Engineer: The target is a NifU family FeS assembly protein of the SUF system: MDMYQENILDHYKHPRNKGKIEGADFQHREPNPLCGDVVEIYVKMADGKVVDLKWEGSGCAISQASASILYENLLGKTEDELNVLNVEKVLELLQTEVNPARMKCATLGLVALQKALQGQK

The starting nanobody is: EVQLVESGGGLVQPGGSLTLSCAASGFSISNFDQAWYRQAPGKKRELVAGIDYEGEPMYMDSVKGRFTISRDNAKNSVYLQMNSLRAEDTAVYYCAAGLYRYGEDENYWGQGTLVTVSS

In silico complex, binder last:
Amino acid sequence: MDMYQENILDHYKHPRNKGKIEGADFQHREPNPLCGDVVEIYVKMADGKVVDLKWEGSGCAISQASASILYENLLGKTEDELNVLNVEKVLELLQTEVNPARMKCATLGLVALQKALQGQK
Amino acid sequence: EVQLVESGGGLVQPGGSLTLSCAASGFSISNFDQAWYRQAPGKKRELVAGIDYEGEPMYMDSVKGRFTISRDNAKNSVYLQMNSLRAEDTAVYYCAAGLYRYGEDENYWGQGTLVTVSS
């Protein structure tokens, strides 16, 4: 309850860019096995920039809202700009303190993106 | 009863170092994520560094390269090594531990230890 604010609830109820991309250039599904959350990201690049980005997922409000908030800011970004995203940026975008119990949930979307760009399994 | 007790705070000159300790009791730190937060007067509490239950650390950009989080499972303790301290690091530092499992949170906080960085 104290972890929720109006923006988080909005992104949870109305996630942006939800969906899949056939033939995505980068794709990765990242589960959080401790709580059952999951985020799967799809990224399409052209001319060195993100031209389309979609994601699917399920789980707690924090994990889903943080993915929605993070990913809506990425269209038009270069791969280099994506590679400098970090936990500090995610927490800044959430505009709320994230308690230690929810840190893995809050960063799930970031980890999914990072692994998609690295091609990691 | 779960408790987190911080120690090691104090007055230090700019450029100096301190090690903060957090002794945990009532639970095993190896089963929880831990973090250090800090709060300067008049500011919101902010994350400084974290370490997950697998031992993987993370750092905010403002402290990366200067601070190191670590833990000792045998002593049930978490540490924050703070080097190259600056005036803006002055704050009360809190040790925290957390676990989230399927709709239930466990979050525990220490009482804090004051770090003052001044000439």

Where do they meet?

Analyst: At a patch of helices and loops around target N99 to C105, flanked by target L34, C35, C60 and V87. CDR2, CDR3 and the framework all make contact. Numbering is sequential along each chain. Structures and outcomes alike are computed predictions, not measurements.

Engineer: What does D105Y do? The binder's aspartate rests against target A101 and forms a salt bridge with target R102.

Analyst: Predicted affinity decreases sharply, and the binder cannot be placed reliably. Losing the charge pair while adding a bulky ring probably explains it.

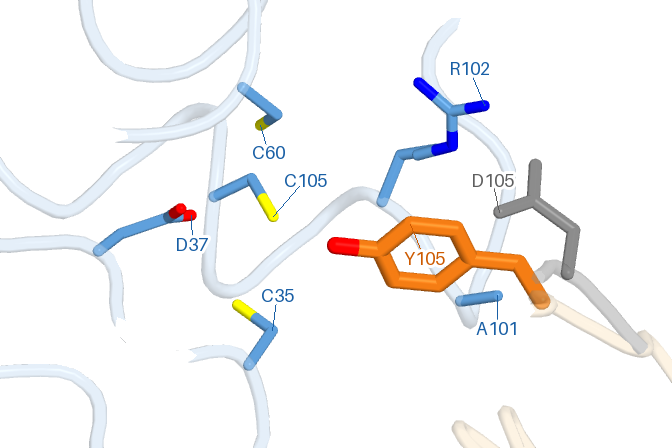
D105Y near target C35, A101 and R102, with the old side chain gray, the new one orange and target residues blue. In every panel, a dashed line is a polar contact in that particular model; only those that persist from model to model count as bonds in the text.

Engineer: And G50Y, at a CDR2 glycine with no stable contact?

Analyst: It is predicted to boost binding greatly and becomes the running best. The tyrosine lies against target M103 and K104, apparently filling space that glycine leaves empty.

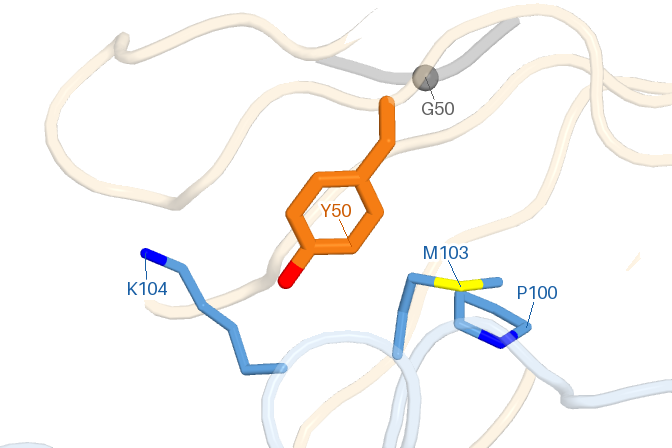
G50Y beside target P100, M103 and K104.

Engineer: S28T/Y50G/L99R replaces that tyrosine, along with binder S28, which lacks contacts, and L99, which grazes target A101.

Analyst: This is a poorer predicted binder. The threonine and arginine add no contacts, position 50 loses its packing, and binder M58 leaves target T107. Given the previous round, the missing ring is the likeliest cause.

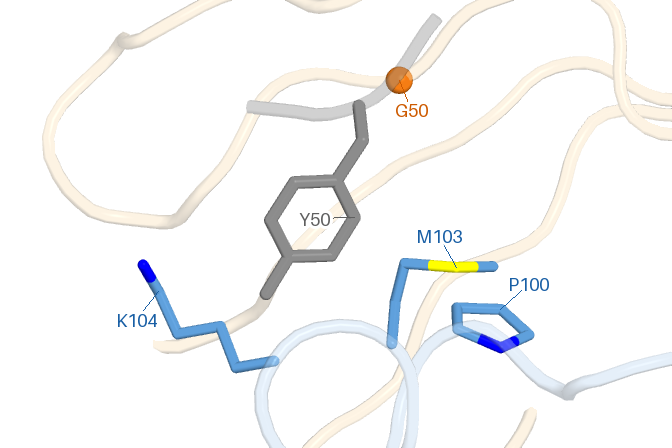
Y50G beside target P100, M103 and K104.

Engineer: What about E106V? That CDR3 glutamate only brushes target A101.

Analyst: Predicted affinity is essentially unchanged, so glutamate stays. Valine is equally peripheral, which may explain the tolerance, although binder D52 loses its packing against target K104.

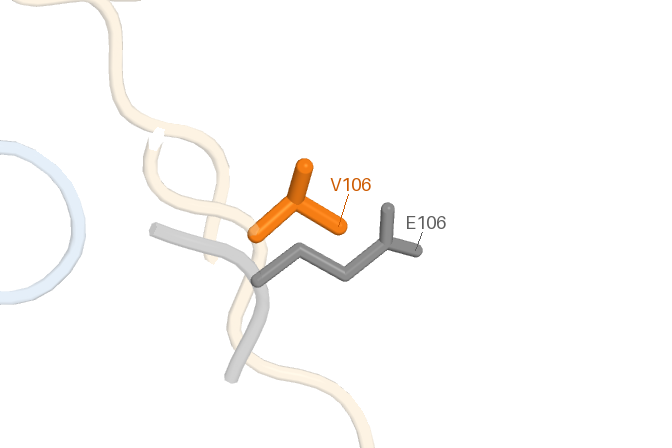
E106V, with no target residue close enough to draw.

Engineer: G98Q changes a CDR3 glycine that lightly touches target P100 and A101.

Analyst: It is expected to reduce affinity severely, and no dependable pose emerges. There is probably too little room here for a long side chain.

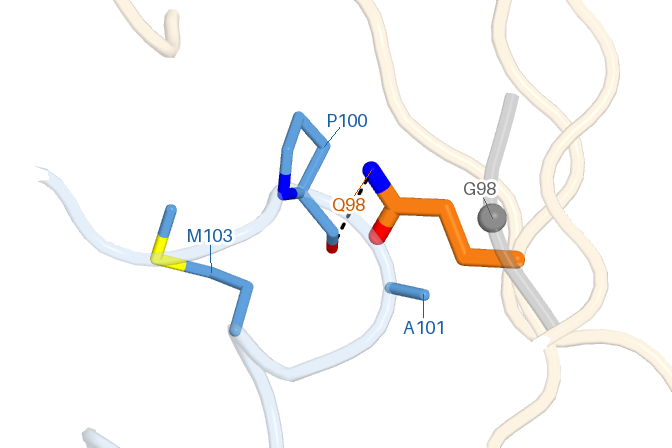
G98Q near target P100, A101 and M103.

Engineer: How does E56L/N107H fare? Binder E56 has no lasting contact, while N107 meets target N99, P100 and A101, hydrogen bonding to the A101 backbone.

Analyst: Predicted affinity increases, and both mutations carry forward. Leucine reaches target V111, a plausible hydrophobic gain, while histidine keeps only target N99 and P100. Binder D33 and Y53 now contact target K104, and Y50 bonds to its backbone, though D52 stops packing there. The framework loses polar links to target E97 and V98. This round cannot credit either mutation alone.

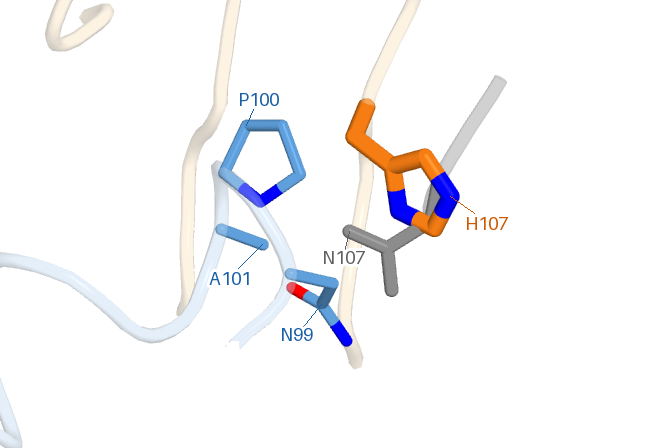
N107H beside target N99, P100 and A101.

Engineer: And Y59V/Y100F? Binder Y59 skims target V87, and Y100 in CDR3 nestles among target C35, C60, R102 and C105.

Analyst: The pair is predicted to diminish binding greatly. Valine makes no stable contact, and phenylalanine loses target C60. The hydroxyl of binder Y100 may matter, or Y59 may support CDR2, but their effects are not separated.

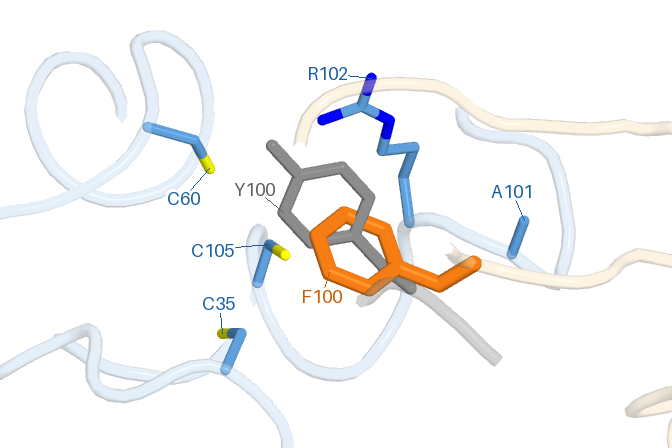
Y100F among target C35, C60, R102 and C105.

Engineer: L56I swaps the leucine on target V111 for its isomer.

Analyst: Predicted affinity decreases. Isoleucine misses V111, and the contacts recently gained at target K104 disappear, although the framework links to target E97 and V98 return. Branching nearer the backbone seems to suit this spot less well.

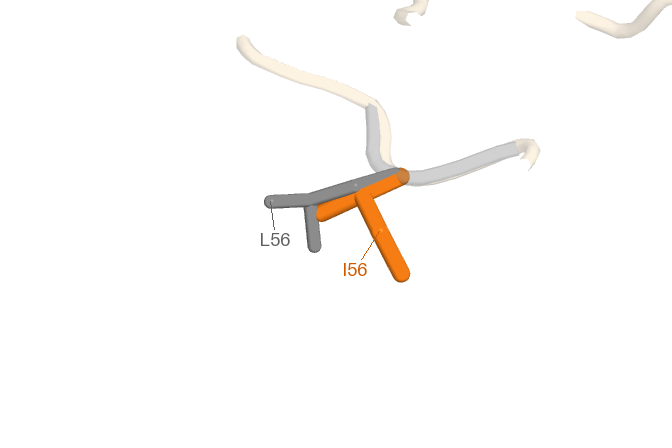
L56I, with the old binder laid onto the new pose and no target residue close enough to draw.

Engineer: What of M58L, where the CDR2 methionine lies against target V87 and T107?

Analyst: Predicted binding holds about level, and methionine is retained. Leucine touches the same residues, suggesting that either hydrophobic side chain serves.

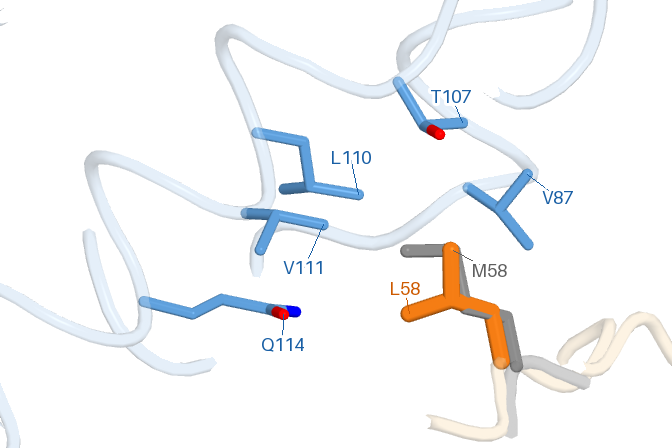
M58L near target V87, T107 and L110.

Engineer: S28D/D52L changes the noncontacting CDR1 serine and a CDR2 aspartate that forms a salt bridge with target K104.

Analyst: It is expected to reduce affinity. Leucine touches the lysine and binder E54 takes over the salt bridge, but binder D33, Y50 and Y53 all stop packing against it. Disturbing that cluster probably matters more than the new aspartate at 28, which stays out of contact.

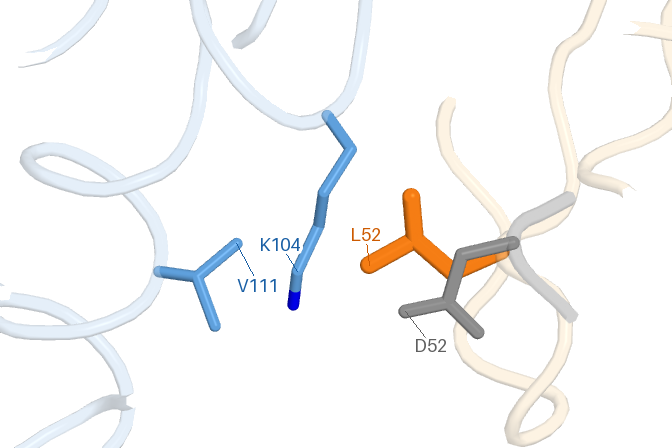
D52L beside target K104 and V111.

Engineer: How about Y50G/D105P/H107N? The tyrosine holds target M103 and K104, the aspartate target N99, A101 and R102, and the histidine target N99 and P100.

Analyst: That is a far poorer predicted binder, with no trustworthy placement. Removing the ring and the salt bridge together plausibly costs too much.

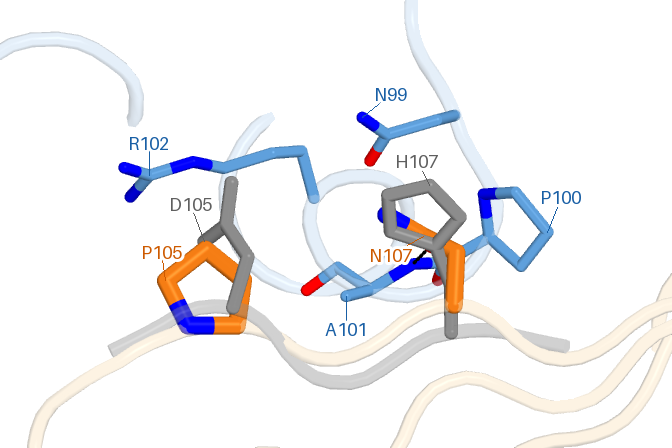
H107N and D105P near target N99, P100, A101 and R102.

Engineer: And D33N/Q34L/H107N? In CDR1, D33 leans on target K104 and Q34 has no regular partner. The histidine still touches target N99 and P100.

Analyst: Predicted affinity increases, making this the running best. Binder N107 regains its hydrogen bond to the backbone of target A101. Binder N33 only grazes the target, and the new leucine makes no steady contact. Meanwhile, binder Y53 hydrogen bonds to target N32 and the backbone of target L34, and binder E54 pairs with target K104. The CDR1 changes may act indirectly, but no mutation is isolated.

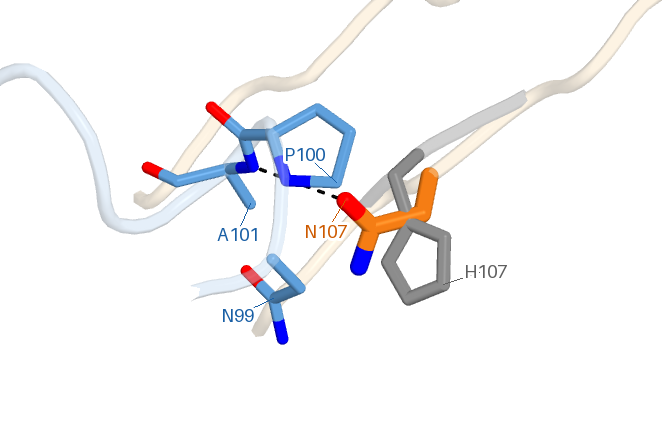
H107N beside target N99, P100 and A101.

Engineer: What happens with M58L/L99R/D105P? The methionine now contacts target V87, T107 and L110, the leucine brushes target L34 and A101, and the aspartate engages target N99, A101 and R102.

Analyst: The combination is predicted to diminish binding. Proline and arginine merely skim target A101, binder L58 misses target L110, and binder N31 and Y53 lose contacts around target L34. Since M58L alone is about neutral, the aspartate's lost salt bridge and hydrogen bond are reasonable suspects, though L99R may contribute.

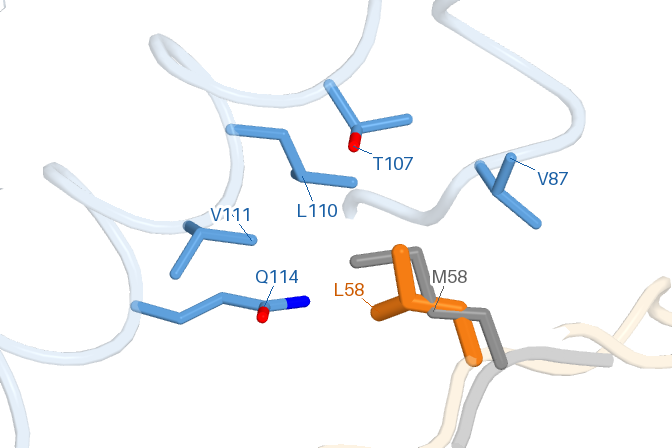
M58L near target V87, T107 and L110.

Engineer: N31Y/Y50G alters a CDR1 asparagine resting on target L34 and the tyrosine on target M103 and K104.

Analyst: Predicted affinity decreases steeply, leaving the pose uncertain. Losing binder Y50 probably hurts again, and a larger residue at 31 may add to the damage.

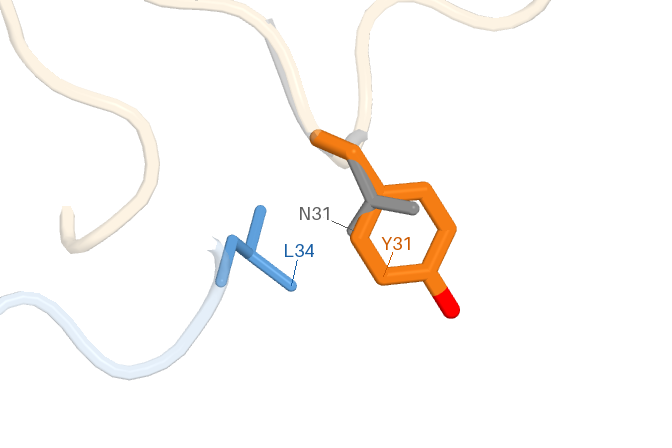
N31Y near target L34, with the variant laid onto the earlier design's pose.

Engineer: And N33H/G98D? Both old residues lightly touch target P100 and A101, and the asparagine also brushes target K104.

Analyst: This is expected to reduce affinity greatly, and no reliable complex emerges. As with G98Q, crowding at binder position 98 is plausible, though histidine could share the blame.

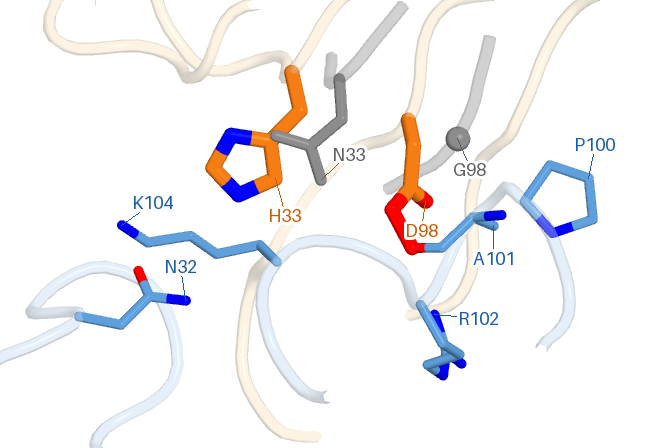
G98D and N33H near target P100, A101 and K104.

Engineer: What about Y50V/E54W/R101E? Binder Y50 grips target M103 and K104, E54 pairs with that lysine while sitting near the like charge of target E30, and binder R101 contacts target L34.

Analyst: It is a much poorer predicted binder, without a credible pose. Two partners of target K104 change at once, which likely outweighs any relief of repulsion.

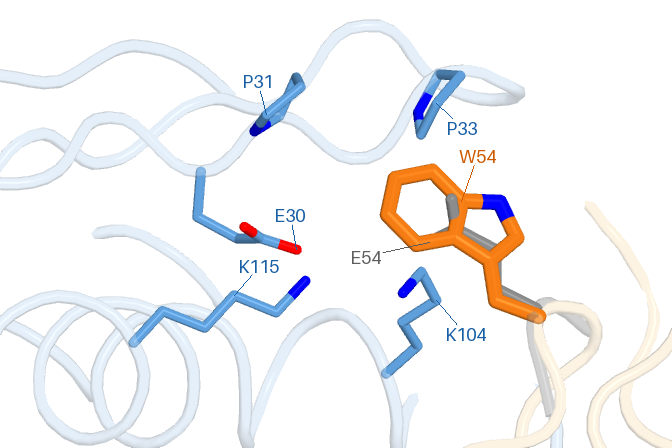
E54W near target E30, P33 and K104, with the variant laid onto the earlier design's pose.

Engineer: Which design comes out best overall?

Analyst: The one carrying D33N/Q34L/G50Y/E56L, with position 107 back at asparagine. It is a far better predicted binder than the start, with a confidently modelled interface: EVQLVESGGGLVQPGGSLTLSCAASGFSISNFNLAWYRQAPGKKRELVAYIDYEGLPMYMDSVKGRFTISRDNAKNSVYLQMNSLRAEDTAVYYCAAGLYRYGEDENYWGQGTLVTVSS

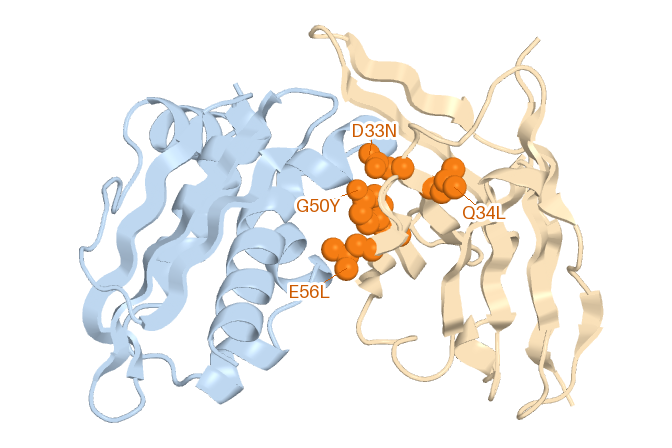
The whole final complex, with the target pale blue, the binder pale orange and side chains that differ from the start as orange spheres.

Engineer: So what does this target want from a binder?

Analyst: The predictions favor surrounding target K104 with CDR2 rings and acids: Y50, the clearest single gain, together with Y53, D52 and E54. Toward target V111 and V87, they favor leucine over isoleucine at binder position 56, and accept methionine or leucine at 58.

In CDR3, they favor glycine at 98, aspartate at 105 opposite target R102 and, less certainly, tyrosine at 100 among the target's cysteines. Binder N107 supplies a hydrogen bond to the target backbone, while binder Y37, A96 and W109 cover target P100.

They argue against removing the ring at 50, enlarging 98 or trading the charge at 105 for bulk. Replacing binder D52, E54 or Y100 also looks risky, though that evidence comes only from combined mutations.